Scientist: The target is alkyl hydroperoxide reductase from Flavobacteriaceae.

Target sequence: MLKKFLYILFVVSLTVQAQKTTFSKEALEEKMTAIDGSEITFGNILKKYEGKVIVLDIWASWCSDCIKGMPKVKKLQEAYKNSNTVFVFMSLDRAKDSWKKGIERFSVIGEHYFIDAGWKPSAFCKDIELDWIPRYMIIDKTGKIAYYKAIKANDEQFINYLKSLQ

Starting minibinder: QLPPLDSSGYRSPEDLVEAFRERREQIRAAYRANGEDPDDPYVDFEALIEILWSVDEEEQPELKAVVEAAIAELDNTPAYQAFKARQ

Computed backbone of the complex, before any changes:
């Protein structure tokens, strides 16, 4: 009886083991393209927004679920328009032309970057275990991962966590 | 550049079909004006997305479900799957 109880407590303690809070070196060094055409590493993207809460949105213009969900993202952007929060969109489009057309066609407002490596070769995508888009993350003001994974912009837990960081 | 859809008249799935046909033609015209292919499979996706965005989820959940089903059907077509693979 006592040994089983102690084992259960030990196992529960292990399952509460911490969520990933940092990006790998390989992810931080990954080169991406900013909307103005300049090259920037993911680490320098994070540094550019240091001191702000980052809502990271990983999407593509060919992604039906991403586009269907865009009004929920826009509602969230409106709610945080006067806060110290930035919305950073990371695109998995296969061509930069499709990426820029998608931004225009769907009026995707925010900070835009292109994942030049593509989904499977990207160290960033591997590091965050990307298996679905849209993918949402929250990065706190110090550049740490505060919320690892949501797949809907209106996810209640995601929204509550974003609010708590304000 | 197209004006937002007017959703005030949506009462039935038939209204959605008419909105789709009208919007599809507007998008095709915009593609032609830009030197793009008006028969691009993305045209239908654009039209359905704009209709989906115009339907009030709380007031018209059944109409929203109809549009979502249409997007899912498009998404599953071999032609659209081939198009997505080339993007």
């Amino acid at each position: 009886m006592l040994k089983k109880f102690l084992y259960i407590l030990f196992v529960v303690s292990l399952t509460v083991q911490a969520q990933k809070t940092t990006f790998s070196k390989e992810a931080l060094e990954e080169k991406m393209t900013a909307i103005d055409g300049s090259e920037i590493t993911f680490g320098n993207i994070l540094k550019k927004y240091e001191g702000k809460v980052i809502v990271l949105d990983i999407w593509a213009s060919w992604c039906s679920d991403c586009i269907k969900g865009m009004p929920k993202v826009k509602k969230l952007q409106e709610a945080y328009k006067n806060s110290n929060t930035v919305f950073v969109f990371m695109s998995l489009d296969r061509a930069k032309d499709s990426w820029k057309k998608g931004i225009e066609r769907f009026s995707v407002i925010g900070e835009h970057y292109f994942i030049d490596a593509g989904w499977k070769p990207s160290a960033f995508c591997k590091d965050i275990e990307l298996d679905w888009i849209p993918r949402y993350m929250i990065i706190d003001k110090t550049g740490k991962i505060a919320y690892y994974k949501a797949i809907k912009a209106n996810d209640e837990q995601f929204i509550n966590y974003l609010k708590s960081l304000q | 550049q197209l004006p937002p859809l007017d959703s005030s008249g949506y009462r039935s799935p038939e209204d959605l079909v008419e909105a789709f046909r009208e919007r599809r033609e507007q998008i095709r015209a915009a593609y032609r004006a830009n030197g793009e292919d008006p028969d691009d499979p993305y045209v239908d996706f654009e039209a359905l997305i704009e209709i989906l965005w115009s339907v009030d989820e709380e007031e018209q959940p059944e109409l929203k479900a109809v549009v979502e089903a249409a997007i899912a059907e498009l998404d599953n077509t071999p032609a659209y799957q081939a198009f997505k693979a080339r993007q």

Every structure and every effect on binding discussed here comes from computation, with nothing measured experimentally.

What happens when the binder gets Y31E and D75L?

Colleague: Y31 hydrogen-bonds to the target's R105, and D75 to its S64. The modelled interface deteriorates, and the mutant has no reliable placement. Leucine cannot replace aspartate's hydrogen bond, which may matter, but either mutation could be responsible.

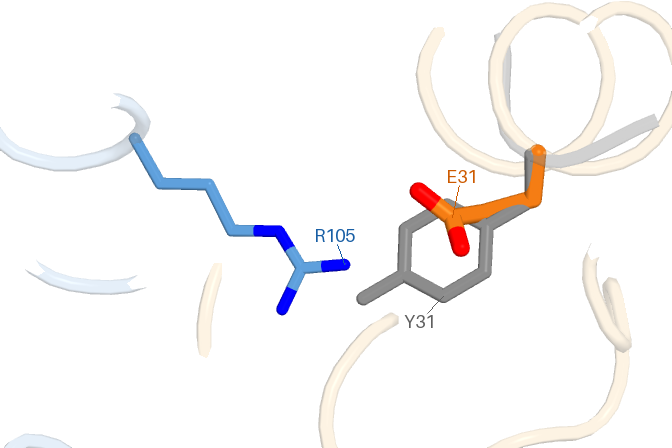
Y31E overlaid on the baseline pose near R105, with the old side chain gray, the new one orange and target residues blue. The close-ups each come from a single predicted structure, whose polar contacts are dashed; the text goes by what most predictions agree on, which may be fewer bonds.

Scientist: What about E36R with L52I?

Colleague: E36, in a binder loop, forms salt bridges with the target's K101 and R105, while L52 rests against its K68. This mutant ranks worse, with no dependable pose. Arginine would bring positive charge to an already positive patch, though isoleucine's different shape could also contribute.

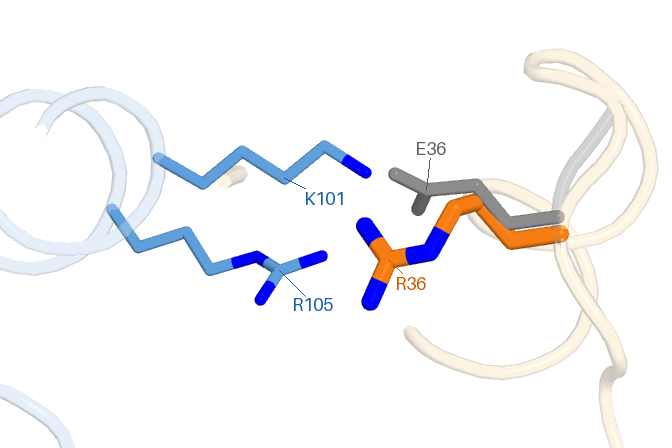
E36R overlaid on the baseline pose, with the target's K101 and R105.

Scientist: And W53D alone?

Colleague: W53, on the binder's second helix, packs against the target's I67, M70, P71 and F106 and hydrogen-bonds to the backbone of I67. By the model, the mutant is less likely to bind, and its position is uncertain. A small, charged aspartate presumably cannot cover that hydrophobic patch or donate the indole's hydrogen bond.

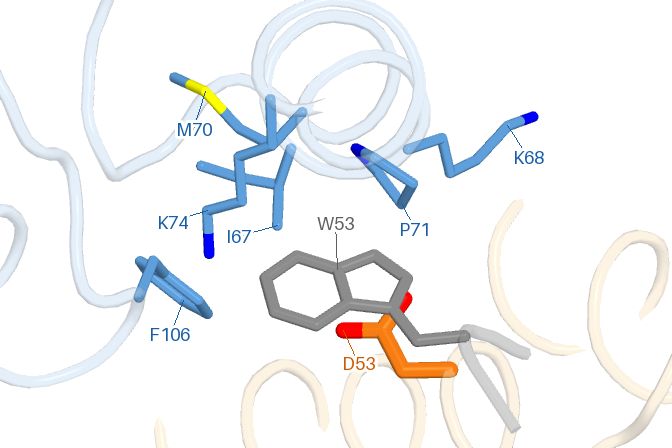
W53D with the target's I67, K68, M70, P71, K74 and F106.

Scientist: Suppose tryptophan goes in at two other places, Y42W and Q87W.

Colleague: Y42 hydrogen-bonds to the backbone of the target's S61 and packs against S61, R105 and F106. Q87, the binder's last residue, lies against the target's W62 and hydrogen-bonds with R94, A95 and S98. The predicted effect is negative, and no convincing pose emerges. Either bulky ring might fit poorly.

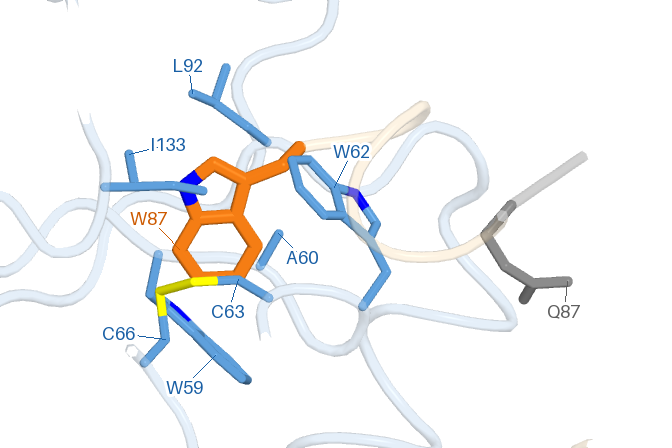
Q87W overlaid on the baseline pose, with target residues including W59, W62 and C63.

Scientist: What does E46R do?

Colleague: E46, on the second helix, packs against the target's R105 and forms a salt bridge with it. The mutant is expected to be a weaker binder, and the model cannot place it securely. The likely cause is that attraction to R105 becomes repulsion.

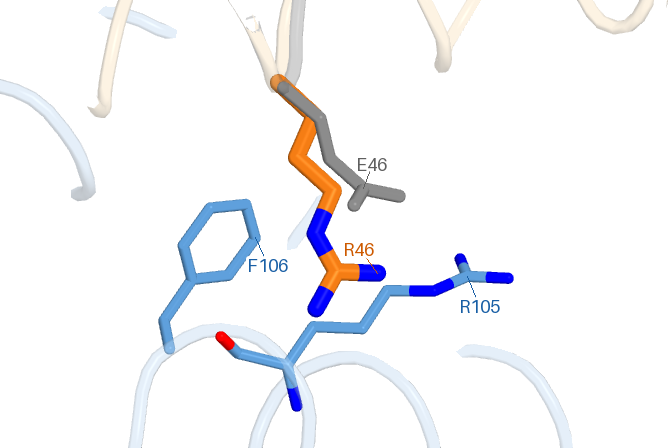
E46R overlaid on the baseline pose beside the target's R105 and F106.

Scientist: How about I27Y, in the binder's first helix?

Colleague: I27 has no consistent contact with the target. The mutant ranks worse and lacks a trustworthy pose. Contacts don't explain this, though a larger ring might disturb the binder's own packing.

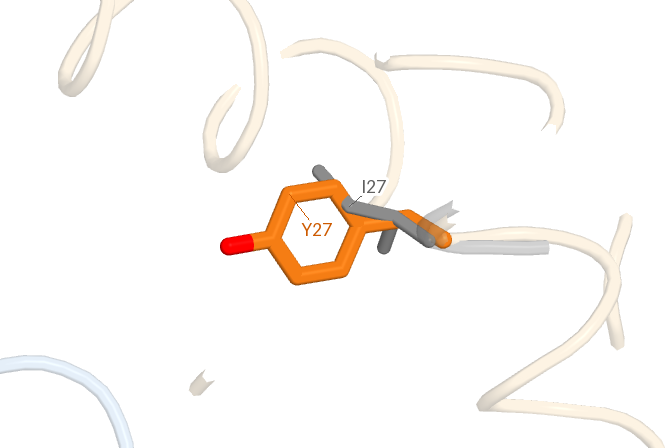
I27Y overlaid on the baseline pose, with no target residue close enough to draw.

Scientist: And I71L, A85P and Q87R together?

Colleague: I71 packs against the target's K68, A85 grazes its R94, and Q87 sits against its W62 with the hydrogen bonds described earlier. The modelled interface deteriorates, leaving the placement unresolved. Proline could distort the end of the fourth helix, and arginine could repel R94, but the effects cannot be separated.

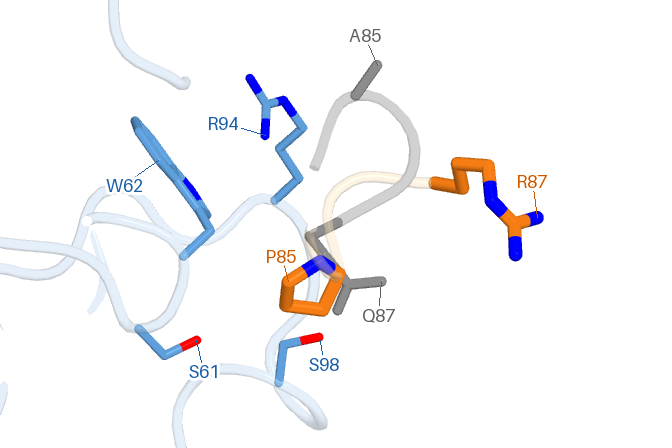
Q87R and A85P overlaid on the baseline pose, with the target's S61, W62, R94 and S98.

Scientist: What comes of E18R, E46L and E68D?

Colleague: Of these, only E46 steadily touches the target, through its packing and salt bridge with R105. The mutant ranks better and becomes the baseline. L46 packs against the target's R105 and F106, the binder's D68 forms a salt bridge with the target's K68, and R18 makes no steady contact. Q87 gains a backbone hydrogen bond to R94, while Y31 loses its bond to R105 and Y42 its packing on R105 and F106. Leucine plausibly suits the aromatic ring and the arginine's hydrocarbon stem, but no mutation can be credited alone.

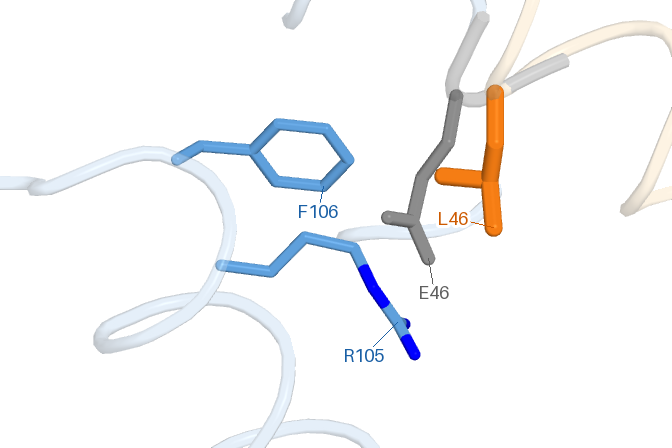
E46L beside the target's R105 and F106.

Scientist: From there, what about A30E?

Colleague: A30, on the first helix, makes no lasting target contact. The predicted effect is positive, so E30 is carried forward. It forms a salt bridge with the target's R105, as the binder's E50 now does too. Y42 gains packing on the target's S61, and Y80 a hydrogen bond to the backbone of its W62. Glutamate probably supplies a charge partner that R105 lost when position 46 became leucine.

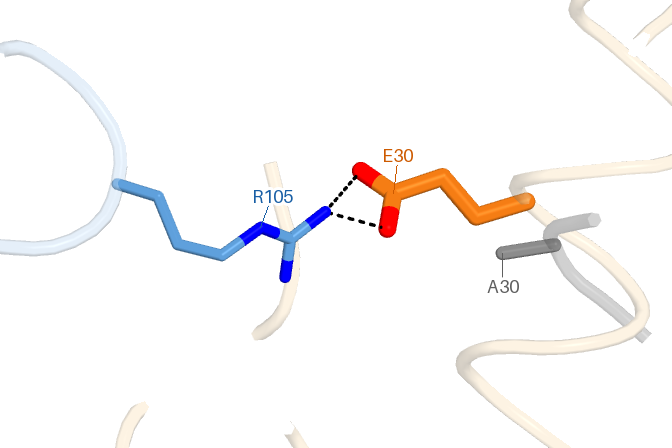
A30E with the target's R105.

Scientist: How do Y42Q, I49V and Q87R fare?

Colleague: Y42 packs and hydrogen-bonds at the target's S61, I49 lies against its I67 and K68, and Q87 touches its W62 and bonds to R94 through the backbone. This mutant is much less likely to bind, by the model, and has no credible pose. Losing an aromatic ring and shortening isoleucine may loosen the packing, with arginine another suspect.

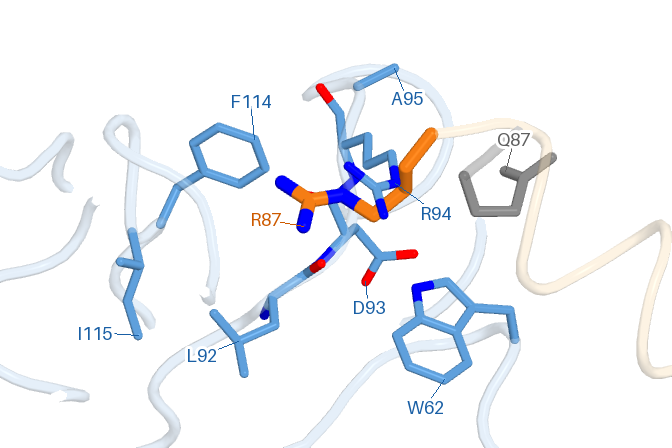
Q87R overlaid on the baseline pose, with target residues including W62, R94 and A95.

Scientist: And E30Y with L46A?

Colleague: E30 pairs with the target's R105, and L46 packs on R105 and F106. The mutant ranks far worse, without a settled position. Tyrosine has no negative charge and alanine little reach, so the hold on R105 is probably undermined from both positions.

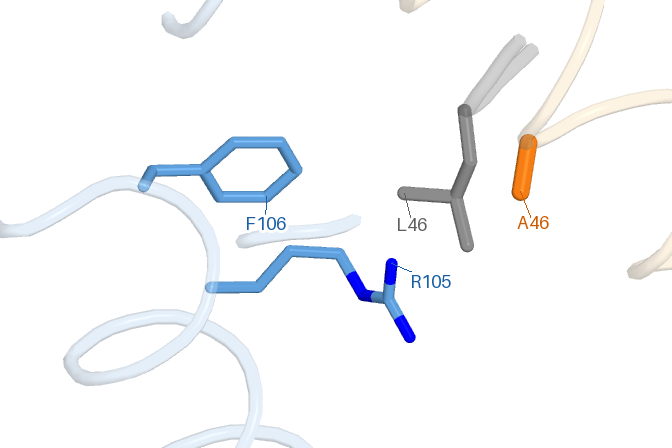
L46A overlaid on the baseline pose near the target's R105 and F106.

Scientist: What if D75E accompanies Q87R?

Colleague: D75, on the third helix, hydrogen-bonds to the target's S64, and Q87 contacts its W62 and R94. A much weaker binder is expected, with its pose in doubt. Glutamate may be too long for the serine bond. Every mutant carrying Q87R has also lost ground, though always alongside other mutations.

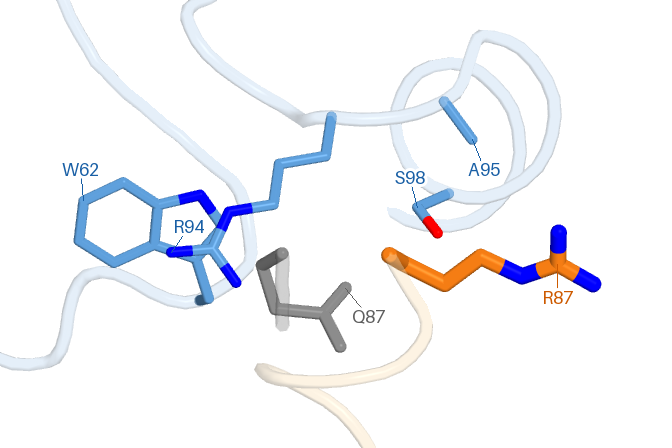
Q87R with the target's W62, R94, A95 and S98.

Scientist: What about E30D, E36S and L46A?

Colleague: E30 and E36 form salt bridges with the target's R105 and K101, respectively, and L46 covers R105 and F106. The modelled interface deteriorates sharply. D30 has no steady contact, S36 only brushes K101, and A46 keeps R105 but loses F106. The binder's Y42 and I49 pick up F106, while D75 loses its bond to the target's S64 and F83 its packing on W62. Shorter side chains seem unable to span these gaps, even where the charge is kept.

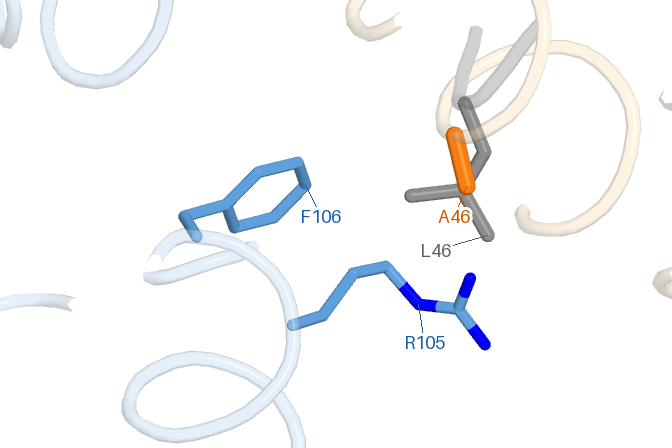
L46A beside the target's R105 and F106.

Scientist: And L74F, in the binder's third helix?

Colleague: L74 has no regular contact with the target. By the model, this mutant is more likely to bind, and it becomes the baseline. F74 makes no steady target contact either. I49 loses its packing on the target's K68, E50 its salt bridge with R105, and W53 its bond to the I67 backbone. These contacts don't explain the gain, which might come from packing within the binder.

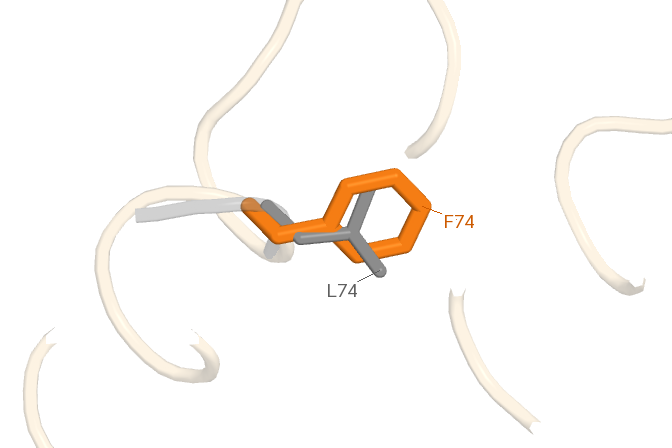
L74F, with no target residue near enough to show.

Scientist: What does E30R do by itself?

Colleague: It replaces the glutamate paired with the target's R105. The predicted effect is strongly negative. The binder adopts a different pose, with R30 forming a salt bridge to the target's D65. Repulsion from R105 probably disfavors the earlier arrangement, and the new salt bridge doesn't make up for it.

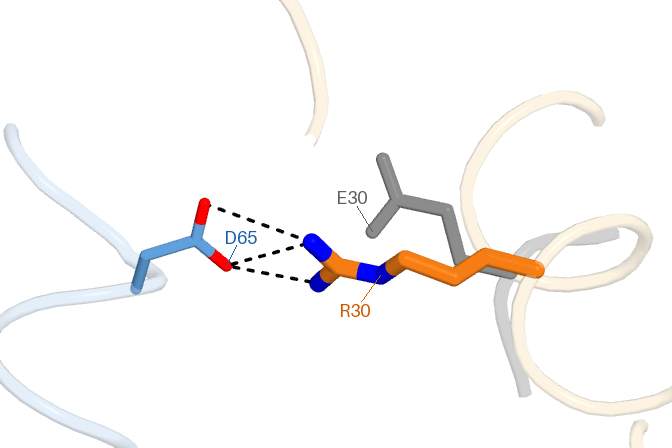
E30R with the target's D65, the earlier binder overlaid on the new pose.

Scientist: And D15E, E30A and D68E?

Colleague: D15 has no steady target contact, E30 pairs with R105, and the binder's D68 packs and forms a salt bridge with the target's K68. The mutant ranks worse. Neither E15 nor A30 holds a contact, and E68 only skims K68, although the binder's E57 gains a salt bridge with the target's K72. Reverting positions 30 and 68 likely costs useful charge pairing.

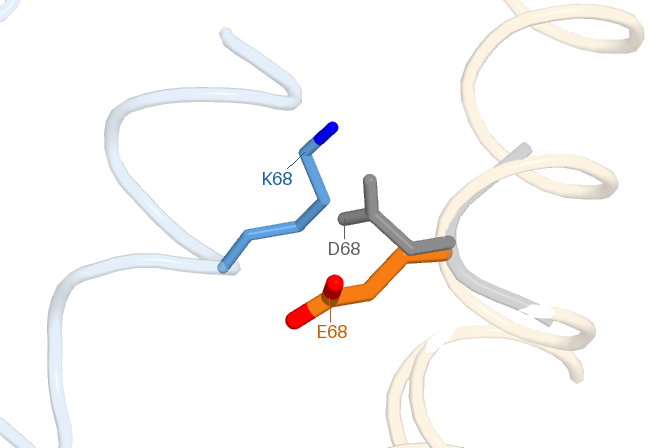
The binder's D68E beside the target's K68.

Scientist: How about E30L, Y31R and R86Y?

Colleague: E30 has its salt bridge to the target's R105, while Y31 lightly touches R105 and R86 lightly touches R94. The model makes this mutant far less likely to bind and gives no firm placement. Removing an acid and adding a base near R105 is a plausible cause, though R86Y could contribute.

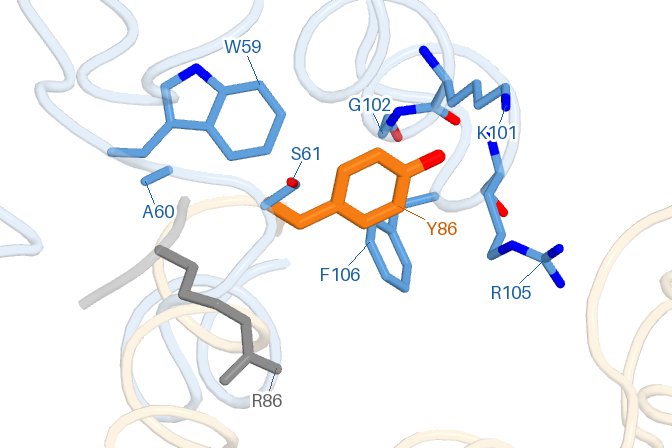
R86Y overlaid on the baseline pose, with target residues including S61, K101, R105 and F106.

Scientist: What happens with K64H and A69R?

Colleague: Both sit on the binder's third helix, and neither steadily touches the target. The modelled interface improves, and both mutations are kept. H64 and R69 make no steady contacts either, but I49 again packs on the target's K68, W53 regains its bond to the I67 backbone, and E57 pairs with K72. The binder's K64 lay near the target's K72 in the starting design, so removing it may ease repulsion, though the two mutations are not tested separately.

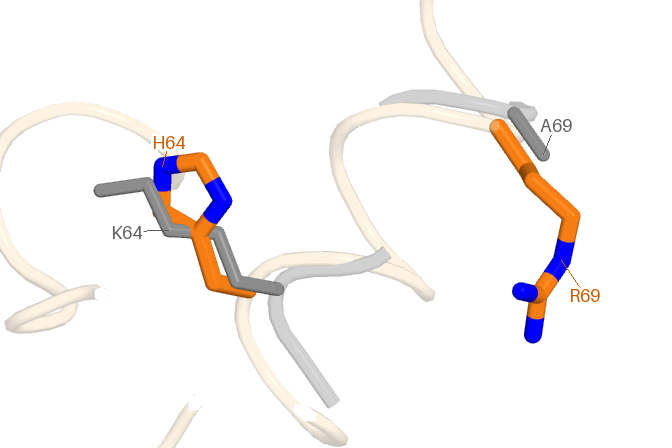
K64H and A69R, with no target residue close enough to draw.

Scientist: Which design comes out best overall?

Colleague: That one, carrying E18R, A30E, E46L, K64H, E68D, A69R and L74F. It ranks far better than the start, and its interface is predicted with confidence.

Final sequence: QLPPLDSSGYRSPEDLVRAFRERREQIRAEYRANGEDPDDPYVDFLALIEILWSVDEEEQPELHAVVDRAIAEFDNTPAYQAFKARQ

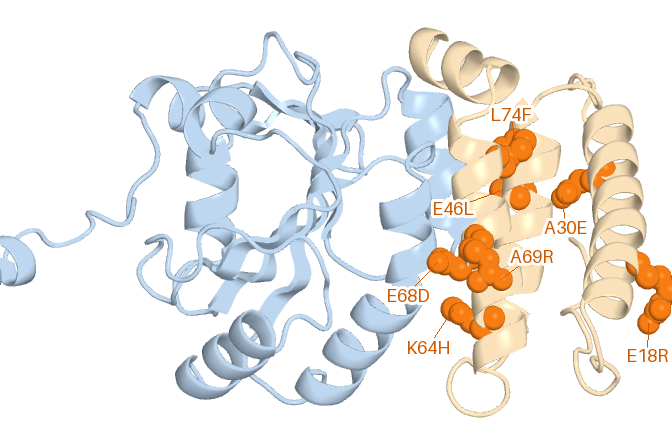
The final complex, with the target pale blue, the binder pale orange and side chains that differ from the start as orange spheres.

Scientist: So what does this target want from a binder?

Colleague: The predictions favor a hydrophobic center bordered by acids. On the binder's second helix, F45, L46, I49, L52 and W53 cover the target's I67, M70, P71 and F106 and the stems of K68 and R105, helped by I71 on the third helix. Position 53 appears to need a large nonpolar surface, and leucine looks suitable at 46.

Around that center, the binder's E30 and E50 pair with the target's R105, E36 with K101, E57 with K72, and D68 with K68. Length seems to matter as well as charge, with glutamate favored at 30 and aspartate at 68 and 75, although the acid-for-acid swaps all come with other mutations. The binder's Y42, D75 and Y80 hydrogen-bond along the target's S61 to S64 stretch, while K84 and Q87 rest on its W62.

The predictions argue against positive charge facing R105, as at binder positions 30 and 46, and against a small charged residue at 53. Less firmly, they discourage shrinking the packing side chains or replacing Q87 with arginine or tryptophan. Positions without target contacts also deserve care, since the model disfavors tyrosine at 27 yet favors phenylalanine at 74.